# A minibinder for gamma-glutamylcyclotransferase

Let's begin with a phenylalanine, the only aromatic residue in a site of aliphatic, polar and charged side chains. It belongs to our target, gamma-glutamylcyclotransferase from a Deltaproteobacteria bacterium.

Here is the target: MFKIPDGLDPDIYCAGRLPASGSSRKIGPPKKPGGRDLNYFAYGSNMNWQQMQRRCPSSQFVCVGRLPDYRFAIARHSRLRKCGTANIFPETGSEVWGIVYQVSDQDLILLDSFEDGYQREQILIHPINDGHRPLESLVYIAPKEDAPPPPDADYKRLMLDGALYWRLPDEYRVMLEKIVVAVP

And our 65-residue starting binder: MKFDFKLLEKFDPEFRDFFFRAFRKILKYFFKNGKLNSPEGRKEFEEVLEIFFKQMEEEYKELNE

This is the structural model for those sequences.
Amino acid sequence: MFKIPDGLDPDIYCAGRLPASGSSRKIGPPKKPGGRDLNYFAYGSNMNWQQMQRRCPSSQFVCVGRLPDYRFAIARHSRLRKCGTANIFPETGSEVWGIVYQVSDQDLILLDSFEDGYQREQILIHPINDGHRPLESLVYIAPKEDAPPPPDADYKRLMLDGALYWRLPDEYRVMLEKIVVAVP
Amino acid sequence: MKFDFKLLEKFDPEFRDFFFRAFRKILKYFFKNGKLNSPEGRKEFEEVLEIFFKQMEEEYKELNE
Repeated sequence: MFKIPDGLDPDIYCAGRLPASGSSRKIGPPKKPGGRDLNYFAYGSNMNWQQMQRRCPSSQFVCVGRLPDYRFAIARHSRLRKCGTANIFPETGSEVWGIVYQVSDQDLILLDSFEDGYQREQILIHPINDGHRPLESLVYIAPKEDAPPPPDADYKRLMLDGALYWRLPDEYRVMLEKIVVAVP
Repeated sequence: MKFDFKLLEKFDPEFRDFFFRAFRKILKYFFKNGKLNSPEGRKEFEEVLEIFFKQMEEEYKELNE
């Protein structure tokens, strides 16, 4: 299986091609004075690139990544969305897939403001490409809730659109597609 | 910065509580880090607030459509 090189544009992942020379010349947003670029792992609705760009305008794609020994669940009640939303839990032998973005300190302030009820944790993400070193990344995890409601269709669509756009593994995308949504 | 603060009167209690929790996190960061002591920090604060307020208006509209 062809492995996607770390940090490459998703457009090359599908075709196994290097980016067009013009696109590789673009300079990302200037680094702000006193800021630090950090890795952030998204496993829920922020996998949707349009939403991520709106919330964190200076964010940049790094890779599709795997968090070993965690499992995914709709396991949090979002009062803002009035539905269940994504969470993750330690579980030996399971794994979570998502997106690593590079984010600025400004992006991080905005993420903290939107991730109501979540806490920042530090974890190691394994890029989809074999042989790449794990990436130290921030992740948002909420306290476990009993009997969370199902997600609504819009929340599920945000995750599925992101998983398809970034080409998360097929088996994982099938799991996301099977998530039951609340009936209107 | 052009946020329509009359929208706060229309927010349901849960959305209003979320808005103020998020807003306080932004304020806490900028005041406690001394960022407002420089023109660069004040500009960053304005930029962050502009993004935040735009997102709050969009979230409100999505919830009420």

That phenylalanine is target F114. The binder's helix 2 runs past it, between target L80 and I109, while helix 3 covers it and reaches target R54 and R55. Every structure and outcome here is a computed prediction, with no experimental measurement behind it. We build each mutant from the best design so far, the reference, and judge it against that.

1. According to the structural model, I51V with E58Q increases binding. The smaller valine still rests against target P57 and L110, glutamine trades a salt bridge to target R54 for packing, and binder F52 now reaches target F114. Helix 3 may sit more snugly, though I can't credit either replacement alone. Both enter the reference.

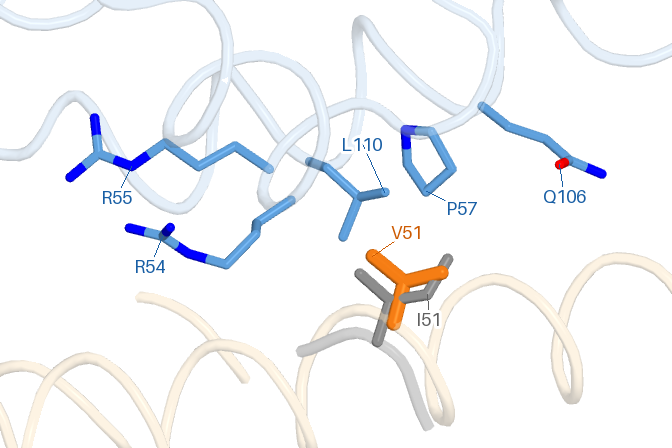
I51V near target P57 and L110, with the old side chain gray, the new one orange and target residues blue. These views use one predicted model apiece and draw its polar contacts as dashes; the description keeps to bonds found in a majority of the models.

2. If I had to sum up the prediction for E59Q with L63M in a word, it'd be neutral. Binder residue 59 exchanges its salt bridge to target R55 for contact with L80, and residue 63 moves from target L80 and R81 to K82. These trades may cancel, and the reference stays.

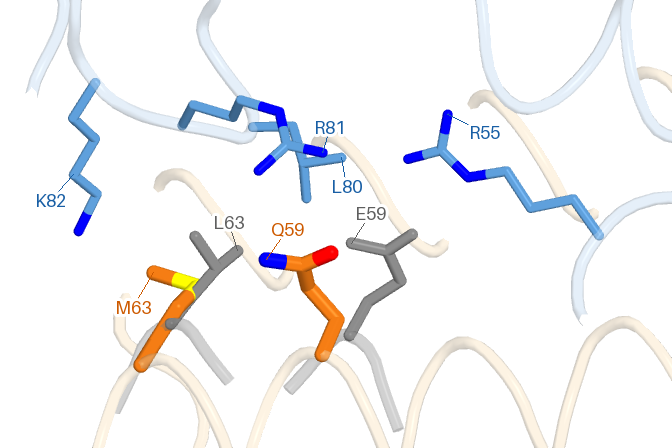
L63M and E59Q with target R55, L80, R81 and K82.

3. The predicted consequence of F18P with E47Q is greatly weakened binding. Proline loses the aromatic ring's contacts with target F114 and D116, and probably strains helix 2. Glutamine gives up a salt bridge to target K32 and a hydrogen bond to Q106.

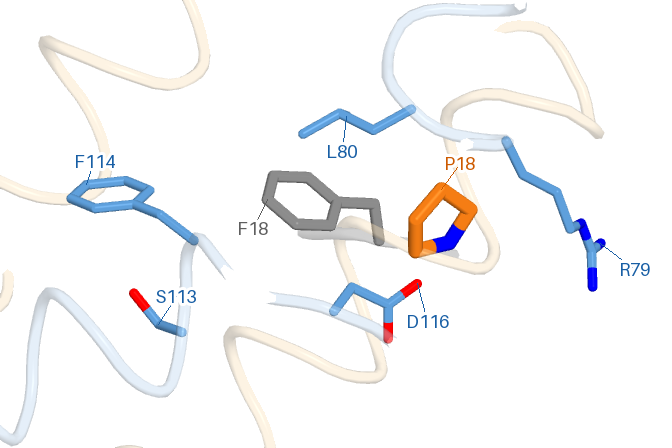
F18P with target R79, L80, F114 and D116.

4. A22Q with F30Y makes predicted binding much weaker. Tyrosine stays on target I109, and glutamine adds a hydrogen bond to target D116. But binder F18, K25 and I26 lose their respective contacts with target F114, D112 and S113, suggesting that the longer glutamine props helix 2 away.

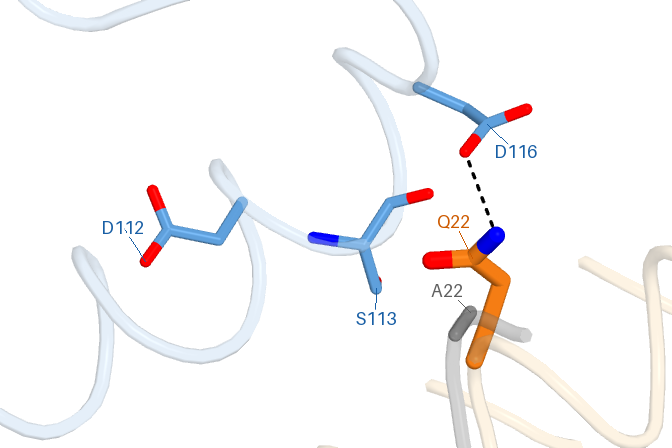
A22Q beside target D112, S113 and D116.

5. We evaluate R21H with K25Q, and the computed call is strongly unfavorable. Arginine's salt bridge to target D116 disappears, as does lysine's hydrogen bond to the target backbone at D112. The shorter, largely uncharged replacements only graze the surface.

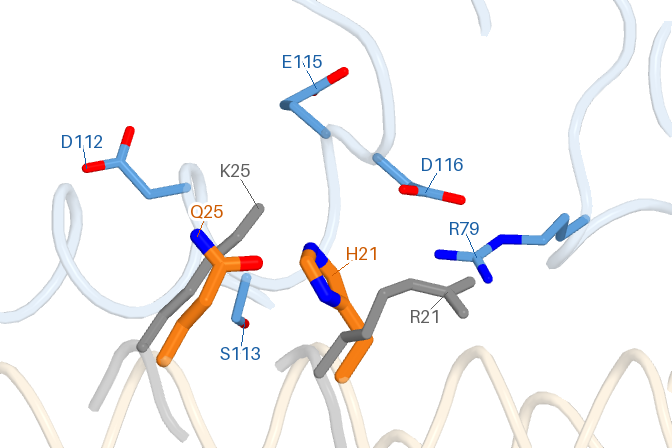
K25Q and R21H with target R79, D112, S113 and D116.

6. According to the model, E44I with E47D leaves binding essentially unaffected. Isoleucine lies against target Q106 as glutamate did, while aspartate lets go of target K32 and Q106. Those polar links seem dispensable, which points toward proline as the problem in mutant 3. We keep the reference.

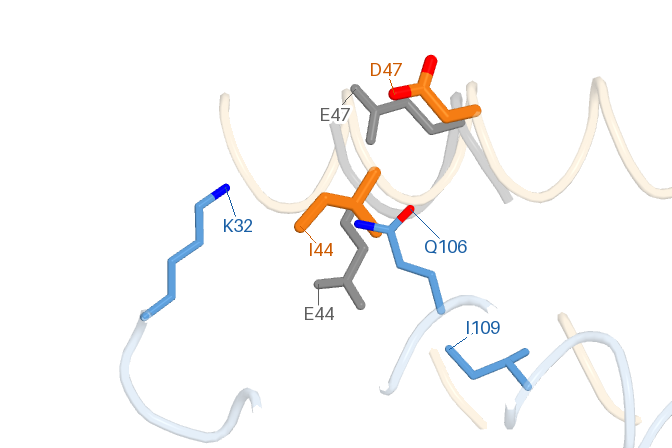
E44I and E47D near target K32, Q106 and I109.

7. Summing up E14Y with A22L, the prediction is far worse. In the reference, glutamate pairs with target R79 and K82, and alanine sits against target S113. The mutant can't be placed reliably, so lost charge pairing and crowding are only guesses.

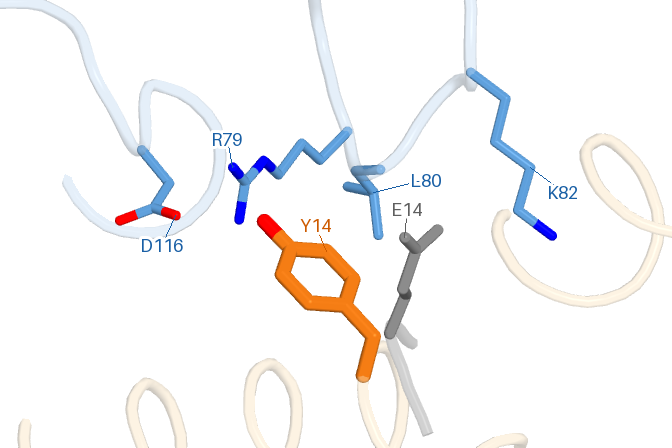
E14Y with target R79, L80, K82 and D116.

8. The expected consequence of K25R with E44R is weakened binding. Binder R25 keeps the hydrogen bond to target D112 and adds links to S113 and D116. Binder R44 still touches target Q106, although binder E47 loses its hydrogen bond there. The contacts don't readily explain the decline.

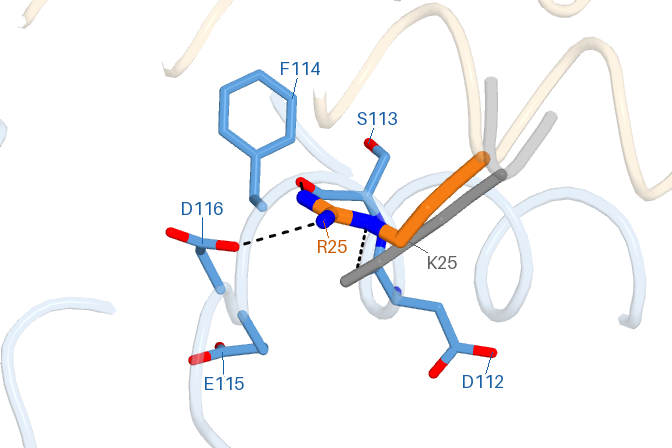
K25R beside target D112, S113 and D116.

9. E50D with Q55E makes modelled binding stronger. Binder residue 50 has no lasting target contact either way. At binder position 55, glutamine only packed against target R54, R55 and F114; glutamate stays against the ring and forms salt bridges with both arginines. That charge match is the likely gain, and both replacements join the reference.

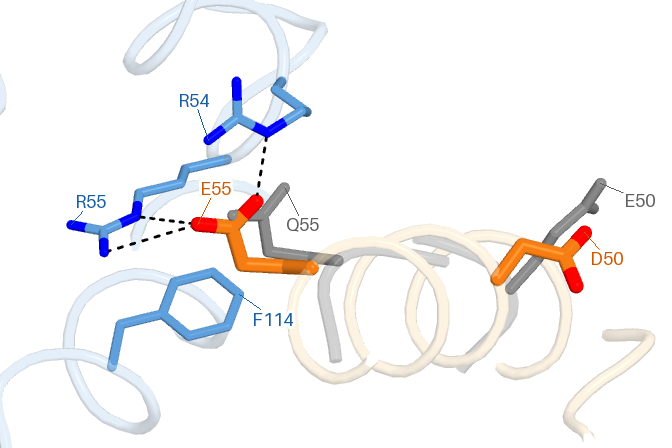
Q55E and E50D with target R54, R55 and F114.

10. We evaluate M1L with R24Q, and the computed call is neutral. Neither the loop position nor the helix 2 position engages the target, before or after, and we keep neither replacement.

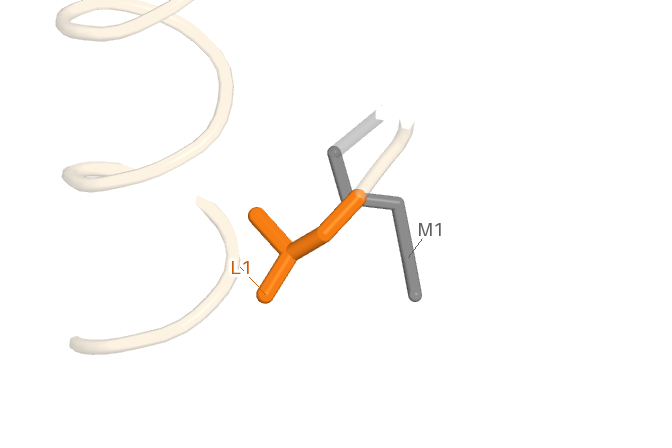
M1L, with no target residue near enough to draw.

11. According to the model, Q58E with L63W decreases binding. The restored glutamate, like glutamine, only brushes target R54. Tryptophan keeps target L80, adds a hydrogen bond to its backbone and swaps R81 for K82. Its bulk may suit this loop poorly, but the contacts give no clear cause.

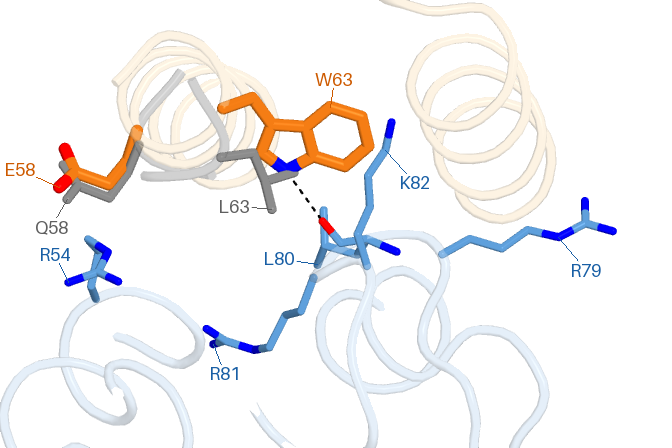
L63W and Q58E with target R54, L80, R81 and K82.

12. My word for the prediction on M1L with F5L is neutral. Both positions, in the opening loop and helix 1, remain outside the interface, and the reference stands.

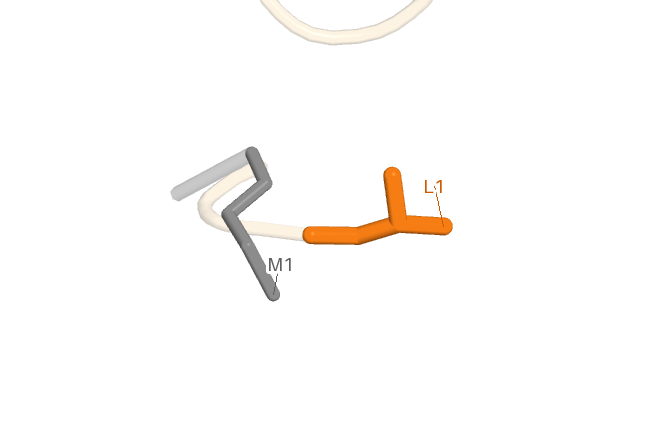
M1L, without any target residue in drawing range.

13. The predicted consequence of K6S with E14D is preserved binding. Binder residue 6 stays off the target. Aspartate keeps glutamate's contact with target R79 and salt bridge to K82, so a shorter acid appears sufficient. Neither is carried forward.

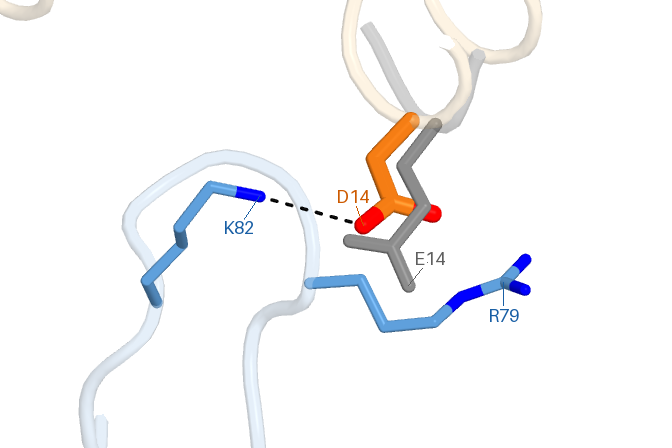
E14D beside target R79 and K82.

14. F15Y with F52Y makes expected binding much weaker. The rings still meet target L80 and F114 respectively, and binder Y52 also touches target S113. However, binder M56 loses target F114, and binder L63 loses target L80. Perhaps the added hydroxyls are costly to bury and disturb neighboring packing; we can't separate their effects.

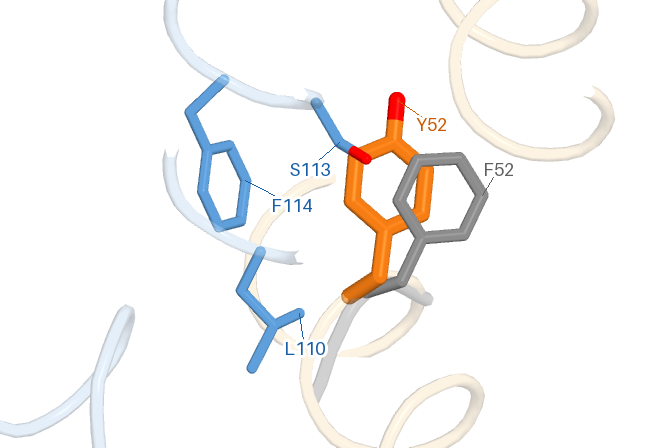
F52Y with target L110, S113 and F114.

15. For Y29M with V48I, the computed call is unfavorable. Methionine takes tyrosine's place on target I109, which isoleucine now also reaches while retaining Q106 and L110. Binder V51 slips off target R55. Either the missing ring or the added bulk could be responsible.

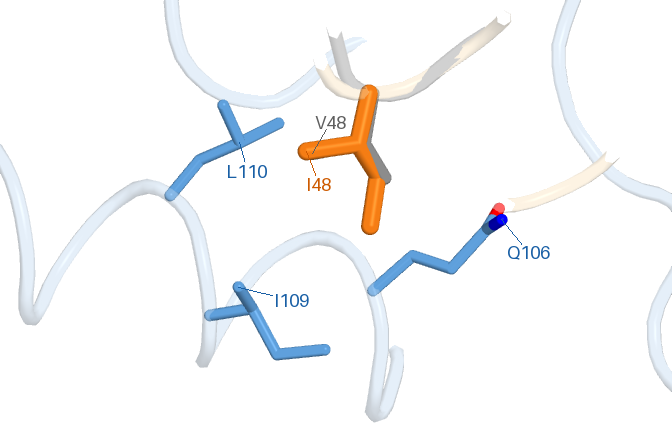
V48I near target Q106, I109 and L110.

16. According to the structural model, D12N with F18Y increases binding. Asparagine drops the salt bridge to target K82, and tyrosine holds target L80 and D116 but leaves F114. Those losses don't explain a gain, though a hydroxyl may suit this partly polar spot. Both replacements pass into the reference.

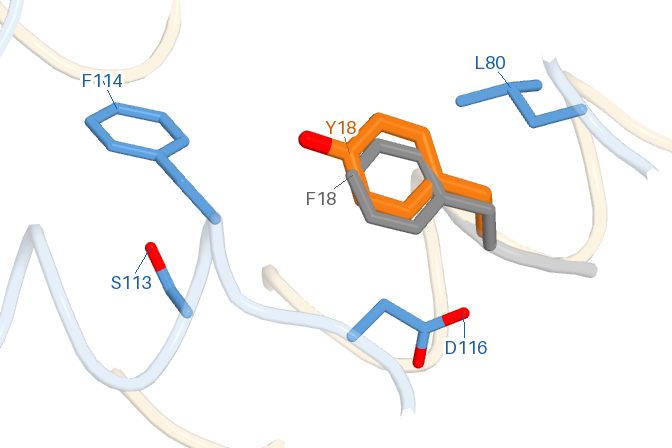
F18Y with target L80, S113, F114 and D116.

17. In a word, the prediction for F15H with Y18Q is worse. Histidine remains on target L80, while glutamine keeps target D116 but loses L80, and binder F52 parts from target F114. I infer that polar side chains cover the target's leucine less well than large hydrophobic rings do.

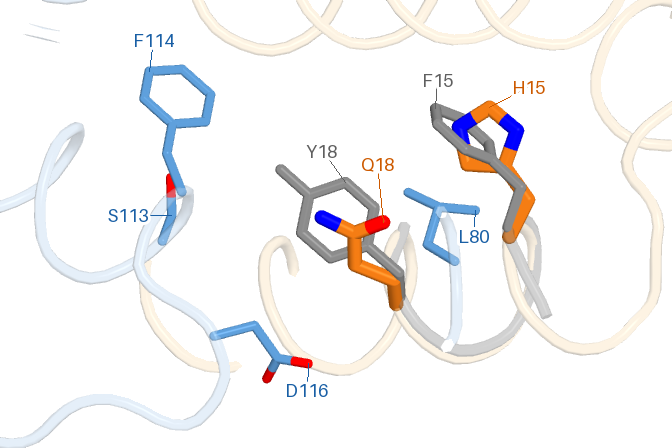
Y18Q and F15H with target L80, F114 and D116.

18. F3V with K6S makes predicted binding little different. Neither the old nor the new side chains settle against the target, so the reference is unchanged.

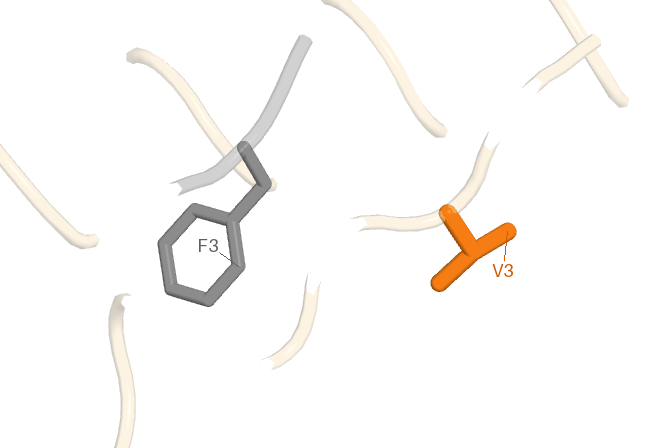
F3V, with the old binder overlaid on the new pose and no target residue close enough to draw.

Our best design is therefore mutant 16, carrying D12N, F18Y, E50D, I51V, Q55E and E58Q. It is predicted to bind far better than the start, with a confidently modelled interface.

Its sequence: MKFDFKLLEKFNPEFRDYFFRAFRKILKYFFKNGKLNSPEGRKEFEEVLDVFFKEMEQEYKELNE

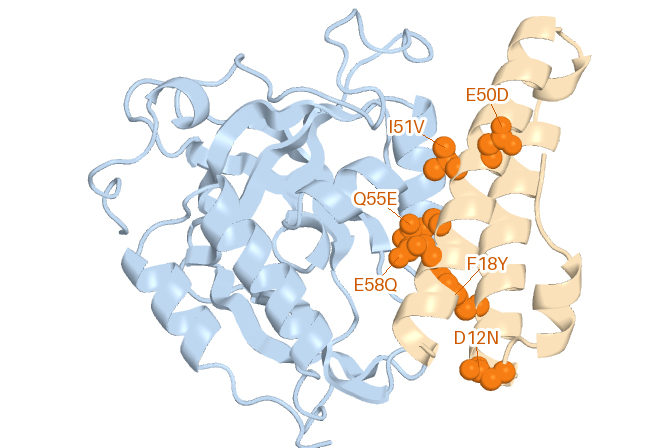
The final complex, target pale blue and binder pale orange, with side chains that differ from the start as orange spheres.

So what does this target want? Our replacements come in pairs, so individual roles are inferred. On binder helix 3, the predictions favor hydrophobic cover: F52 and M56 on target F114, and compact valines at binder positions 48 and 51 on target L110. They also favor glutamate at binder position 55, facing target R54 and R55, with binder E59 and E62 adding salt bridges.

On binder helix 2, they favor phenylalanine at 15 and tyrosine at 18 over target L80, a small alanine at 22 against target S113, and tyrosine at 29 on target I109. Long, positive side chains, binder R21 and K25, reach target D116 and the backbone of D112.

The predictions lean against proline or glutamine at binder position 18, bulk at 22 or 63, short uncharged residues at 21 and 25 together, and paired tyrosines at 15 and 52. They also warn us against trusting an extra hydrogen bond, since several mutants gain one and still lose predicted binding.